Side-chain changes in a minibinder against an HPt domain-containing protein

The target is an HPt domain-containing protein, or possibly one domain of it, with this sequence: MNDPAQVIRPPNTLRMKVGGGFGGINADAIAKAEEALRGMSAQFGQWLQDEITKLEAAQAAIRAEGLNTVTAEALYFRAHDLKGLGSTYQYPLVTRLAGSLCKLLDDPARRAQVPVRLLDAHVDAIRAVVRDQIQTDEHPTGRVLAEALEAEVAAYRSA

Its site is a mostly helical surface near the C-terminus, where a nonpolar strip rich in alanine and leucine is bordered by charged side chains. The starting binder has 65 residues and meets the site with two helices: SKKKRRRRLKKKYDSTEKDEKEWLKKKNNDDDDDDDDRRELRQFKYVLKILELLLGYVDDIDDDQ

Backbone model:
């Protein structure tokens, strides 16, 4: 039950406080804050899954239509968006893998000539990280994938 | 070199496969089959599949200097 004397306002980062009348911490306000955080976490998971679905659609378009200027650009857009979402929603391996994919596709003049198997490996790795909810960059098998993919991207870019 | 890239990938594959086998031995000692166990096995299998894909890619590229 909300305290009627307090106006509920949209919080900003500087005004989020534990409030209460006499007697200390308001347990009801803490419980409501925790519920809101759980709801936001579920919403973030859905947004991330929606981007994975778009990434998979871009991969499917490459398989159906070939790698060309249009399909390569579409995949690049999805990688760029996922890189931002990974940073925002605490998926550091998505940030790392999507960043590697962005480096592979960042030159418009070369992007349609990238080896498709290398693109597929990146998409498959990102999908696995999100599916299994790997939210640490210390995950041993996730690090193995990131290191292997980054090394191959570096080799491609040096050629 | 292509040989060095392949050797690095093969080492990662073999190490991951060994870790999977050791993990399976531990699970056989405790007959508990839940969603966390299925997720862990999927992680090993996906990593091995992707590393195998990369090995094939490296094997198929033209060797240059």
């Amino acid at each position: 039950m909300n305290d009627p004397a307090q106006v509920i306002r949209p919080p900003n980062t500087l005004r989020m406080k534990v409030g209460g009348g006499f007697g200390g911490i308001n347990a009801d306000a803490i419980a409501k804050a925790e519920e809101a955080l759980r709801g936001m976490s579920a919403q973030f998971g859905q947004w991330l899954q929606d981007e994975i679905t778009k990434l998979e659609a871009a991969q499917a378009a490459i398989r159906a239509e070939g790698l060309n200027t249009v399909t390569a650009e579409a995949l690049y857009f999805r990688a760029h968006d996922l890189k931002g979402l990974g940073s925002t929603y605490q998926y550091p391996l998505v940030t790392r893998l999507a960043g590697s994919l962005c480096k592979l596709l960042d030159d418009p003049a070369r992007r349609a000539q990238v080896p498709v198997r290398l693109l597929d490996a990146h998409v498959d790795a990102i999908r696995a990280v999100v599916r299994d909810q790997i939210q640490t960059d210390e995950h041993p098998t996730g690090r193995v994938l990131a290191e292997a993919l980054e090394a191959e991207v570096a080799a491609y870019r040096s050629a | 070199s292509k040989k060095k890239r392949r050797r690095r990938l093969k080492k990662k594959y073999d190490s991951t496969e060994k870790d999977e086998k050791e993990w399976l031995k531990k699970k056989n000692n405790d007959d508990d089959d839940d969603d966390d166990d299925r997720r862990e096995l999927r992680q090993f299998k996906y990593v091995l599949k992707i590393l195998e894909l990369l090995l094939g890619y490296v094997d198929d590229i033209d060797d240059d200097q």

All structures and binding outcomes here are computer predictions, not measurements. Each variant is built on the best design so far and compared with it. Residues numbered up to 65 below are the binder's, and those above 100 are the target's.

The first variant combines R5Q and F44L. Arg5, in the first helix, forms a salt bridge with target Glu152, while Phe44, in the second, rests against Thr141. The variant is expected to be a much weaker binder and has no reliable placement on the target. The contacts alone do not explain so large a loss.

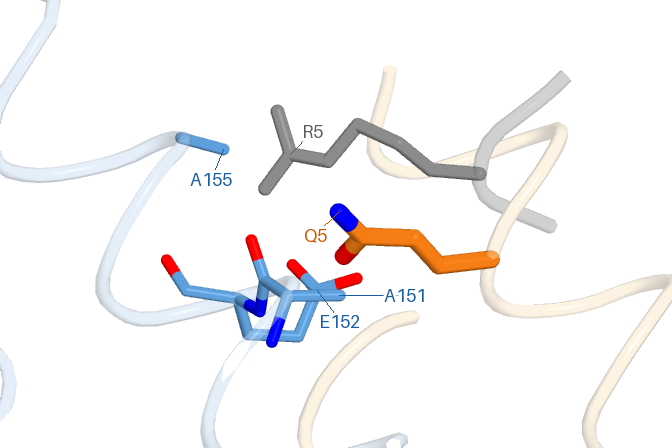
R5Q overlaid on the earlier pose near target Glu152 and Ala155, with the old side chain gray, the new one orange and target residues blue. These views use one predicted model apiece and draw its polar contacts as dashes; some don't hold up in repeat predictions, and the text doesn't count them.

R42H and Y57K alter the second helix, where Arg42 pairs with target Asp132 and Tyr57 lies against Pro115 and Leu118. Together they are predicted to be very damaging. Losing the salt bridge, the ring's nonpolar contact or both could account for this.

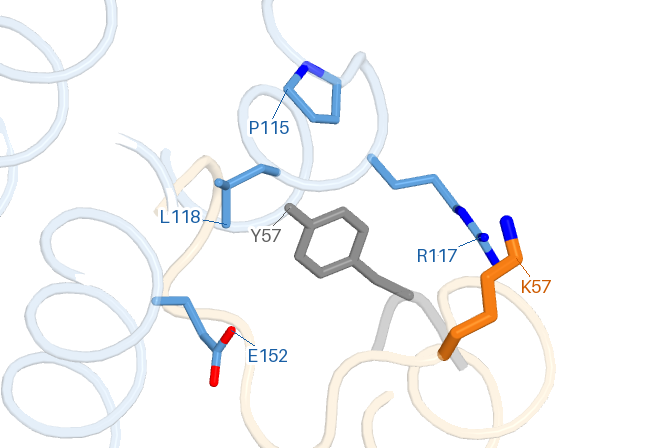
Y57K overlaid on the earlier pose near target Pro115, Arg117 and Leu118.

L54N replaces a leucine nestled among target Ala121, Ala148 and Leu149, and V58S a valine that grazes Glu152. The pair is expected to hurt badly. A polar amide probably suits this nonpolar patch poorly, since it sheds water without finding good hydrogen-bond partners.

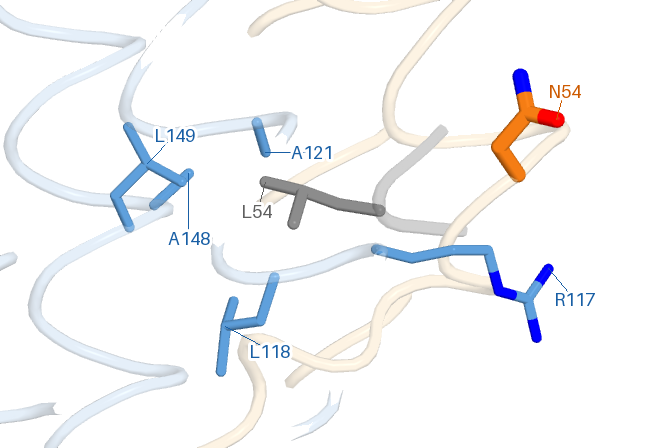
L54N overlaid on the earlier pose near target Ala121, Ala148 and Leu149.

Next come R5M, R39V and Q43E. Arg5 pairs with target Glu152, Arg39 leans on Asp132, and Gln43 touches Asp132 and Ile134 while hydrogen bonding to His139. A far weaker binder is expected. Removing a positive charge and adding a negative one beside Asp132 is a plausible cause.

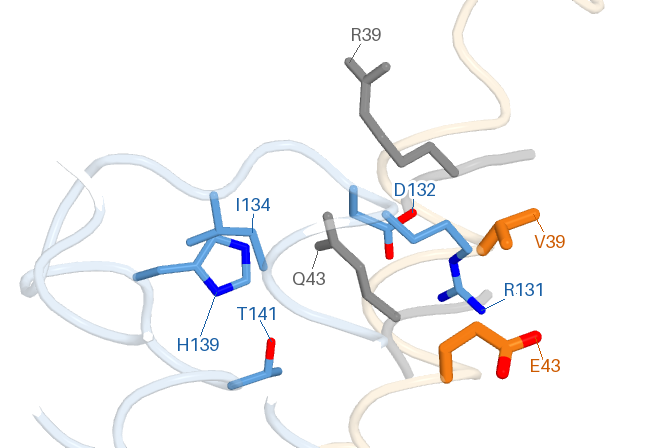
Q43E and R39V overlaid on the earlier pose near target Asp132, Ile134 and His139.

Q43K changes the same glutamine, alongside L9H at a leucine in faint contact with target Ala148 and Glu152. This is predicted to be highly damaging. Variants with either charge at position 43 fare poorly, which may reflect a need for the neutral amide.

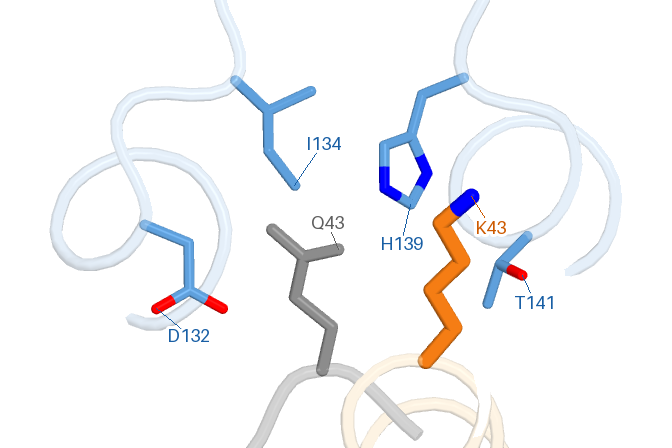
Q43K near target Asp132, Ile134 and His139.

R5T replaces the partner of target Glu152, and L51R a leucine lying against Val144. The changes are expected to hurt greatly, perhaps because arginine brings a charge onto the nonpolar strip.

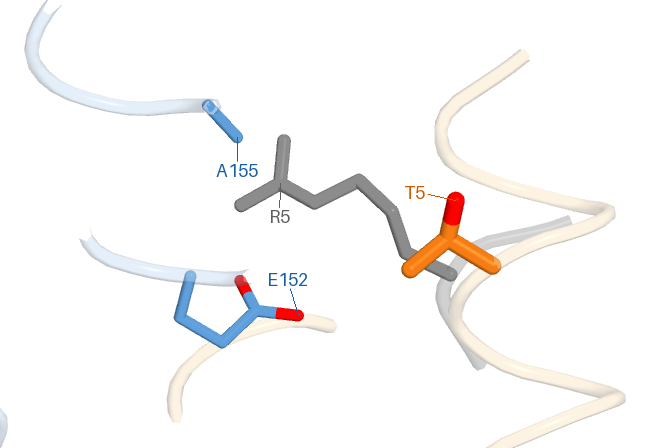
R5T overlaid on the earlier pose near target Glu152 and Ala155.

V47G removes a side chain that contacts target Thr141 and Leu145, while I61L alters a loop residue with no lasting target contact. This variant is expected to be a stronger binder, and both changes are carried forward. Gly47 only brushes the valine's former partners, but Leu51 now reaches Leu145, and Arg8 loses its salt bridge to Glu152. Glycine usually destabilizes helices, yet less bulk here may let the helix settle closer. Neither change is tested alone.

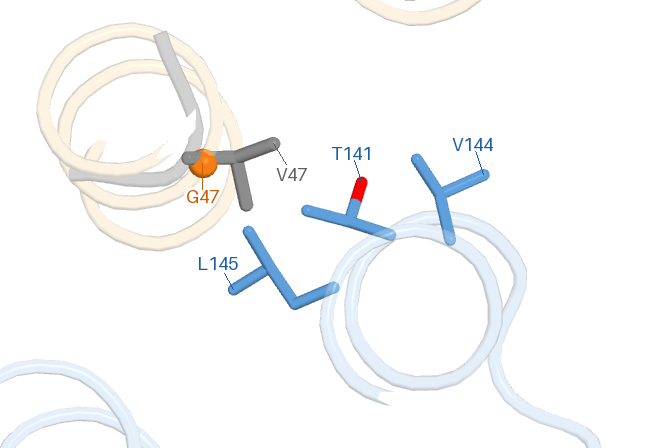
V47G near target Thr141, Val144 and Leu145.

On this new background, R5E, Q43N and Y57I are combined. Arg5 pairs with target Glu152, Gln43 now only skims Asp132, Ile134 and His139, and Tyr57 covers Pro115, Arg117 and Leu118. The set is predicted to be severely damaging. Repulsion between Glu5 and Glu152 and loss of the aromatic ring are both candidate causes.

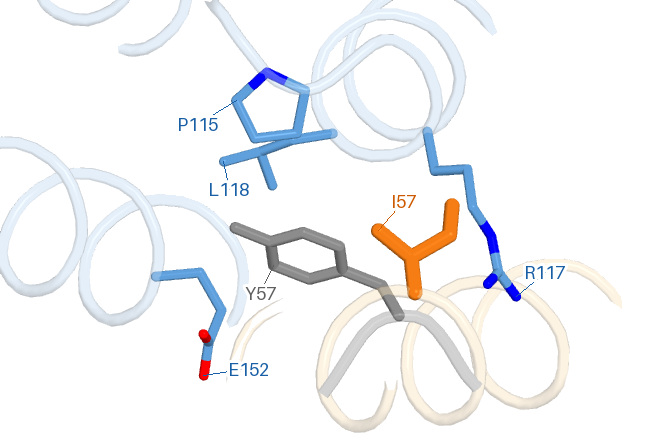
Y57I overlaid on the earlier pose near target Pro115, Arg117 and Leu118.

R42Q changes an arginine now in light contact with target Asp132, and L54H the leucine on Ala148 and Leu149. The result is expected to be a much weaker binder. Like asparagine, histidine may be too polar for position 54.

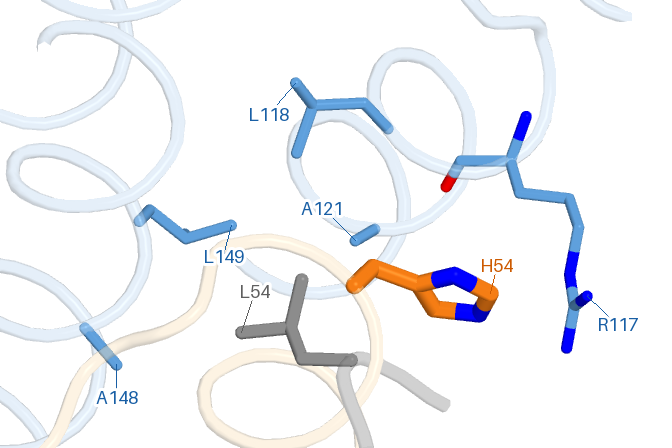
L54H overlaid on the earlier pose near target Ala121, Ala148 and Leu149.

L9V and R42M replace residues that graze target Ala148 and Asp132, respectively, and Y57W replaces the tyrosine over Pro115, Arg117 and Leu118. These changes are expected to hurt substantially. An aromatic ring alone may not suffice at position 57, though the other changes could be responsible.

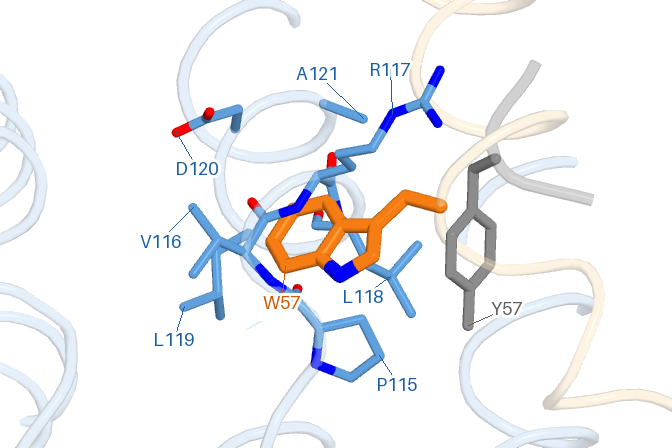
Y57W overlaid on the earlier pose near target Pro115, Arg117 and Leu118.

Another variant carries F44H, V58R and D60H. Phe44 brushes target Thr141, Val58 rests on Glu152, and Asp60 forms a salt bridge with Arg117. It is predicted to be very damaging. Exchanging a negative charge for a positive one in this stretch probably suits Arg117 poorly.

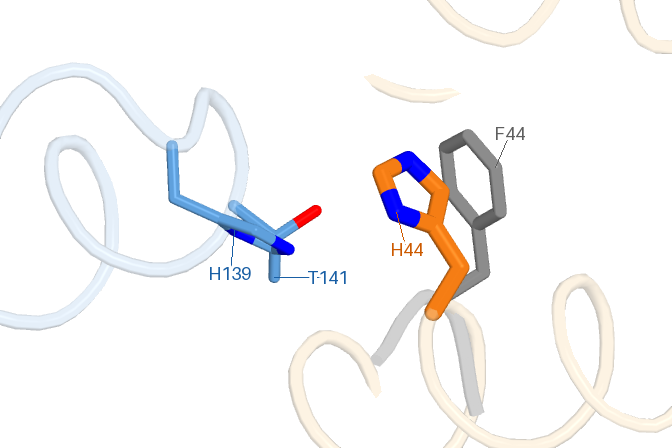
F44H near target His139 and Thr141.

R5Q, K12R and L53Q follow. Arg5 pairs with target Glu152, Lys12 touches Val144 and pairs with Glu147, and Leu53 just reaches Arg117. The combination is predicted to be advantageous and becomes the best design so far. Gln5 hydrogen bonds to Glu152, Arg12 lies across Val144, Glu147 and Ala148, and Gln53 skims Arg117 and Asp124. Elsewhere, Leu9 settles against Glu152 and the Gly56 backbone hydrogen bonds to Arg117, while Tyr46 loses its hydrogen bond to Arg131. Broader contact at position 12 and a polar residue by the charged rim may both contribute.

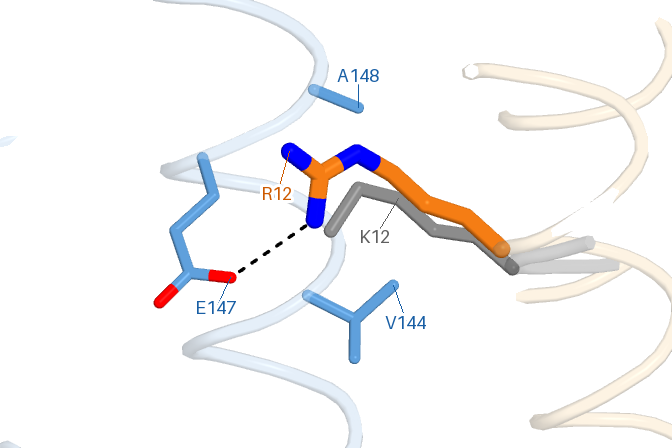
K12R near target Val144, Glu147 and Ala148.

F44N, L54F and D60P alter, in turn, a light contact with target Thr141, the leucine among Ala121, Ala148 and Leu149, and the salt bridge to Arg117. A far weaker binder is expected. Phenylalanine may be too bulky for the patch, and proline removes a charge and could distort the helix end.

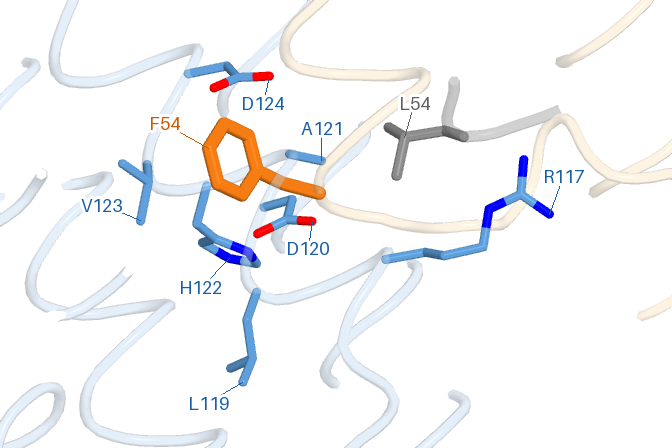
L54F overlaid on the earlier pose near target Arg117, Ala121 and Asp124.

T16L and F44L change two residues that graze target Thr141, with Thr16 also brushing Val144. They are predicted to be tolerated, with no clear gain, and are not kept. Leu16 sits against both target residues and Gln43 gains a hydrogen bond to Asp132, but Leu51 loses Val144 and Gln43 loses Ile134. The gains and losses may cancel.

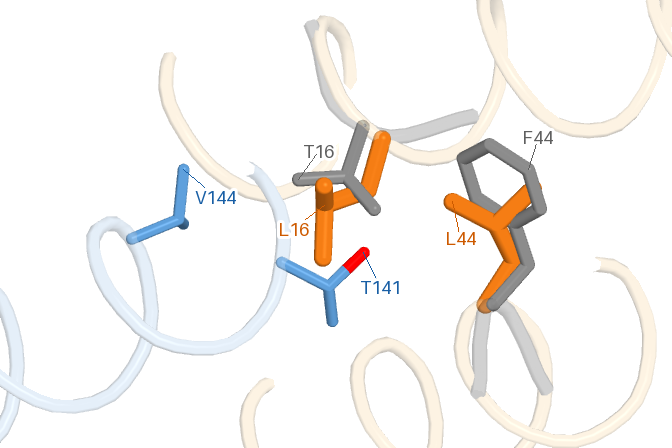
T16L and F44L near target Thr141 and Val144.

R8Q, L51K and Q53N come together. Arg8 skims target Ala151, Leu51 lies on Val144 and Leu145, and Gln53 lightly meets Arg117 and Asp124. They are expected to hurt badly, most plausibly because lysine places a charge against two nonpolar side chains.

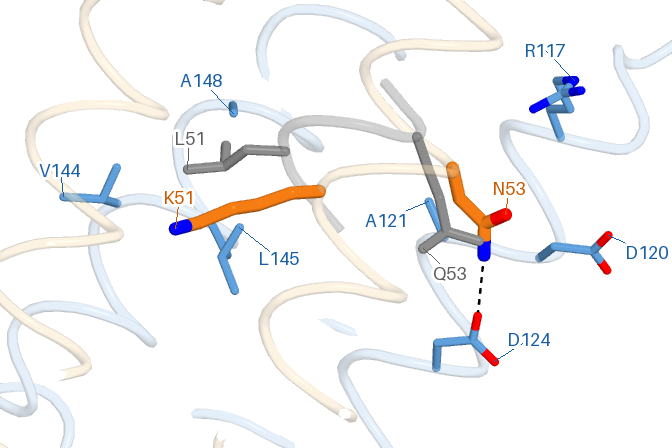
L51K and Q53N near target Arg117, Asp124, Val144 and Leu145.

L51Q changes that leucine again, with R42H at the arginine that touches target Arg131 and pairs with Asp132. The variant is expected to be a much weaker binder. Even an uncharged polar group may be unsuitable at position 51, although R42H also appeared in an earlier steep loss.

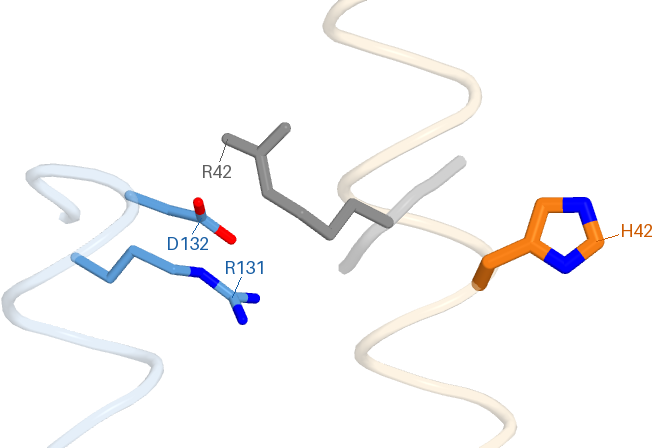
R42H overlaid on the earlier pose near target Arg131 and Asp132.

T16L is next paired with D19A. Thr16 grazes target Thr141 and Val144, and Asp19 has no consistent target contact. The pair is expected neither to help nor to hurt, and is not kept. Leu16 rests on Thr141 and Glu40 hydrogen bonds to His139, while Leu9 loses Glu152 and Arg12 loses Val144. Contact appears to be redistributed without net benefit.

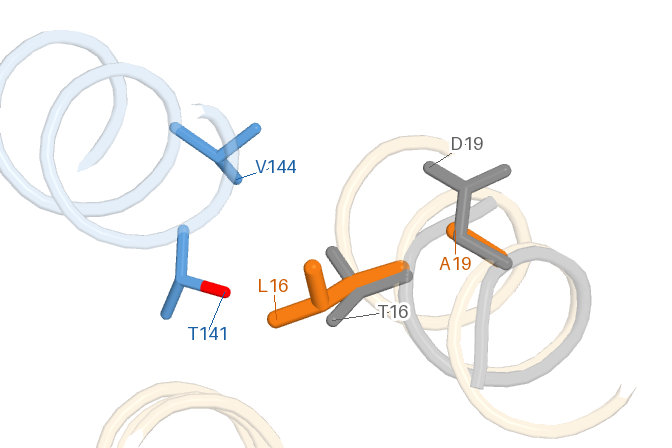
T16L and D19A near target Thr141 and Val144.

L9Y, R42E and Q43S replace the leucine on target Glu152, the arginine paired with Asp132 and the glutamine bonded to His139. They are predicted to be highly damaging. Glutamate may repel Asp132, and serine is probably too short to reproduce the glutamine's contacts.

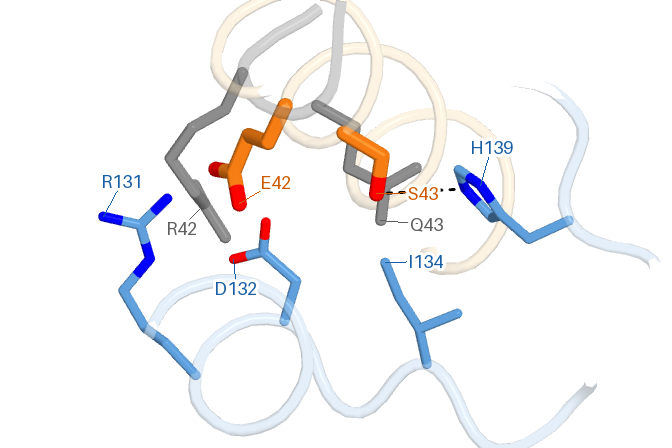
Q43S and R42E near target Arg131, Asp132, Ile134 and His139.

Q5V, R8K and F44W change the glutamine bonded to target Glu152 and residues that brush Ala151 and Thr141, respectively. A much weaker binder is expected. Valine cannot make that side-chain hydrogen bond, and tryptophan may crowd the interface.

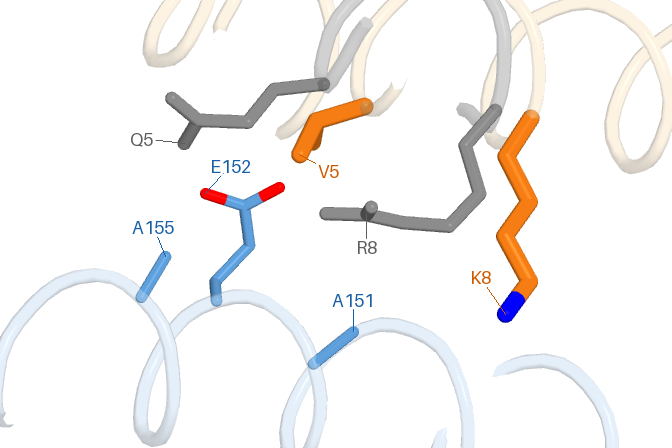
Q5V and R8K near target Ala151, Glu152 and Ala155.

The best design overall carries R5Q, K12R, V47G, L53Q and I61L. Its interface is modelled with confidence, and it is expected to be a far stronger binder than the starting design. Its sequence is: SKKKQRRRLKKRYDSTEKDEKEWLKKKNNDDDDDDDDRRELRQFKYGLKILEQLLGYVDDLDDDQ

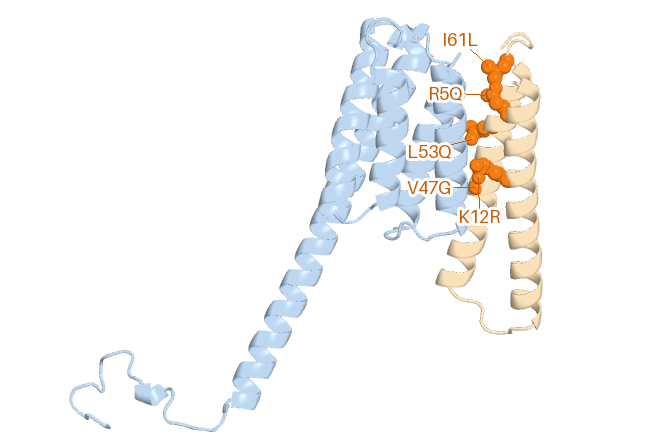
The whole final complex, with the target pale blue, the binder pale orange and side chains that differ from the start as orange spheres.

The predictions favor a binder whose second helix lays aliphatic side chains along the target's nonpolar strip, with Leu51 on Val144 and Leu145, and Leu54 among Ala121, Ala148 and Leu149. Tyr46 and Ile50 extend this face but are never varied. At one end, the favored design keeps Arg42 paired with Asp132 and a neutral Gln43 bonded to His139. At the other, Tyr57 covers Pro115 and Leu118, and an acidic Asp60 meets Arg117. Predicted gains accompany a minimal residue at position 47, glutamines at 5 and 53, and arginine at 12, while positions 16 and 19 appear permissive.

The predictions disfavor polar or charged residues at 51 and 54, a bulky ring at 54, and the replacements tried for Arg42, Gln43, Tyr57 and Asp60. Because every variant combines changes, each of these preferences remains an inference.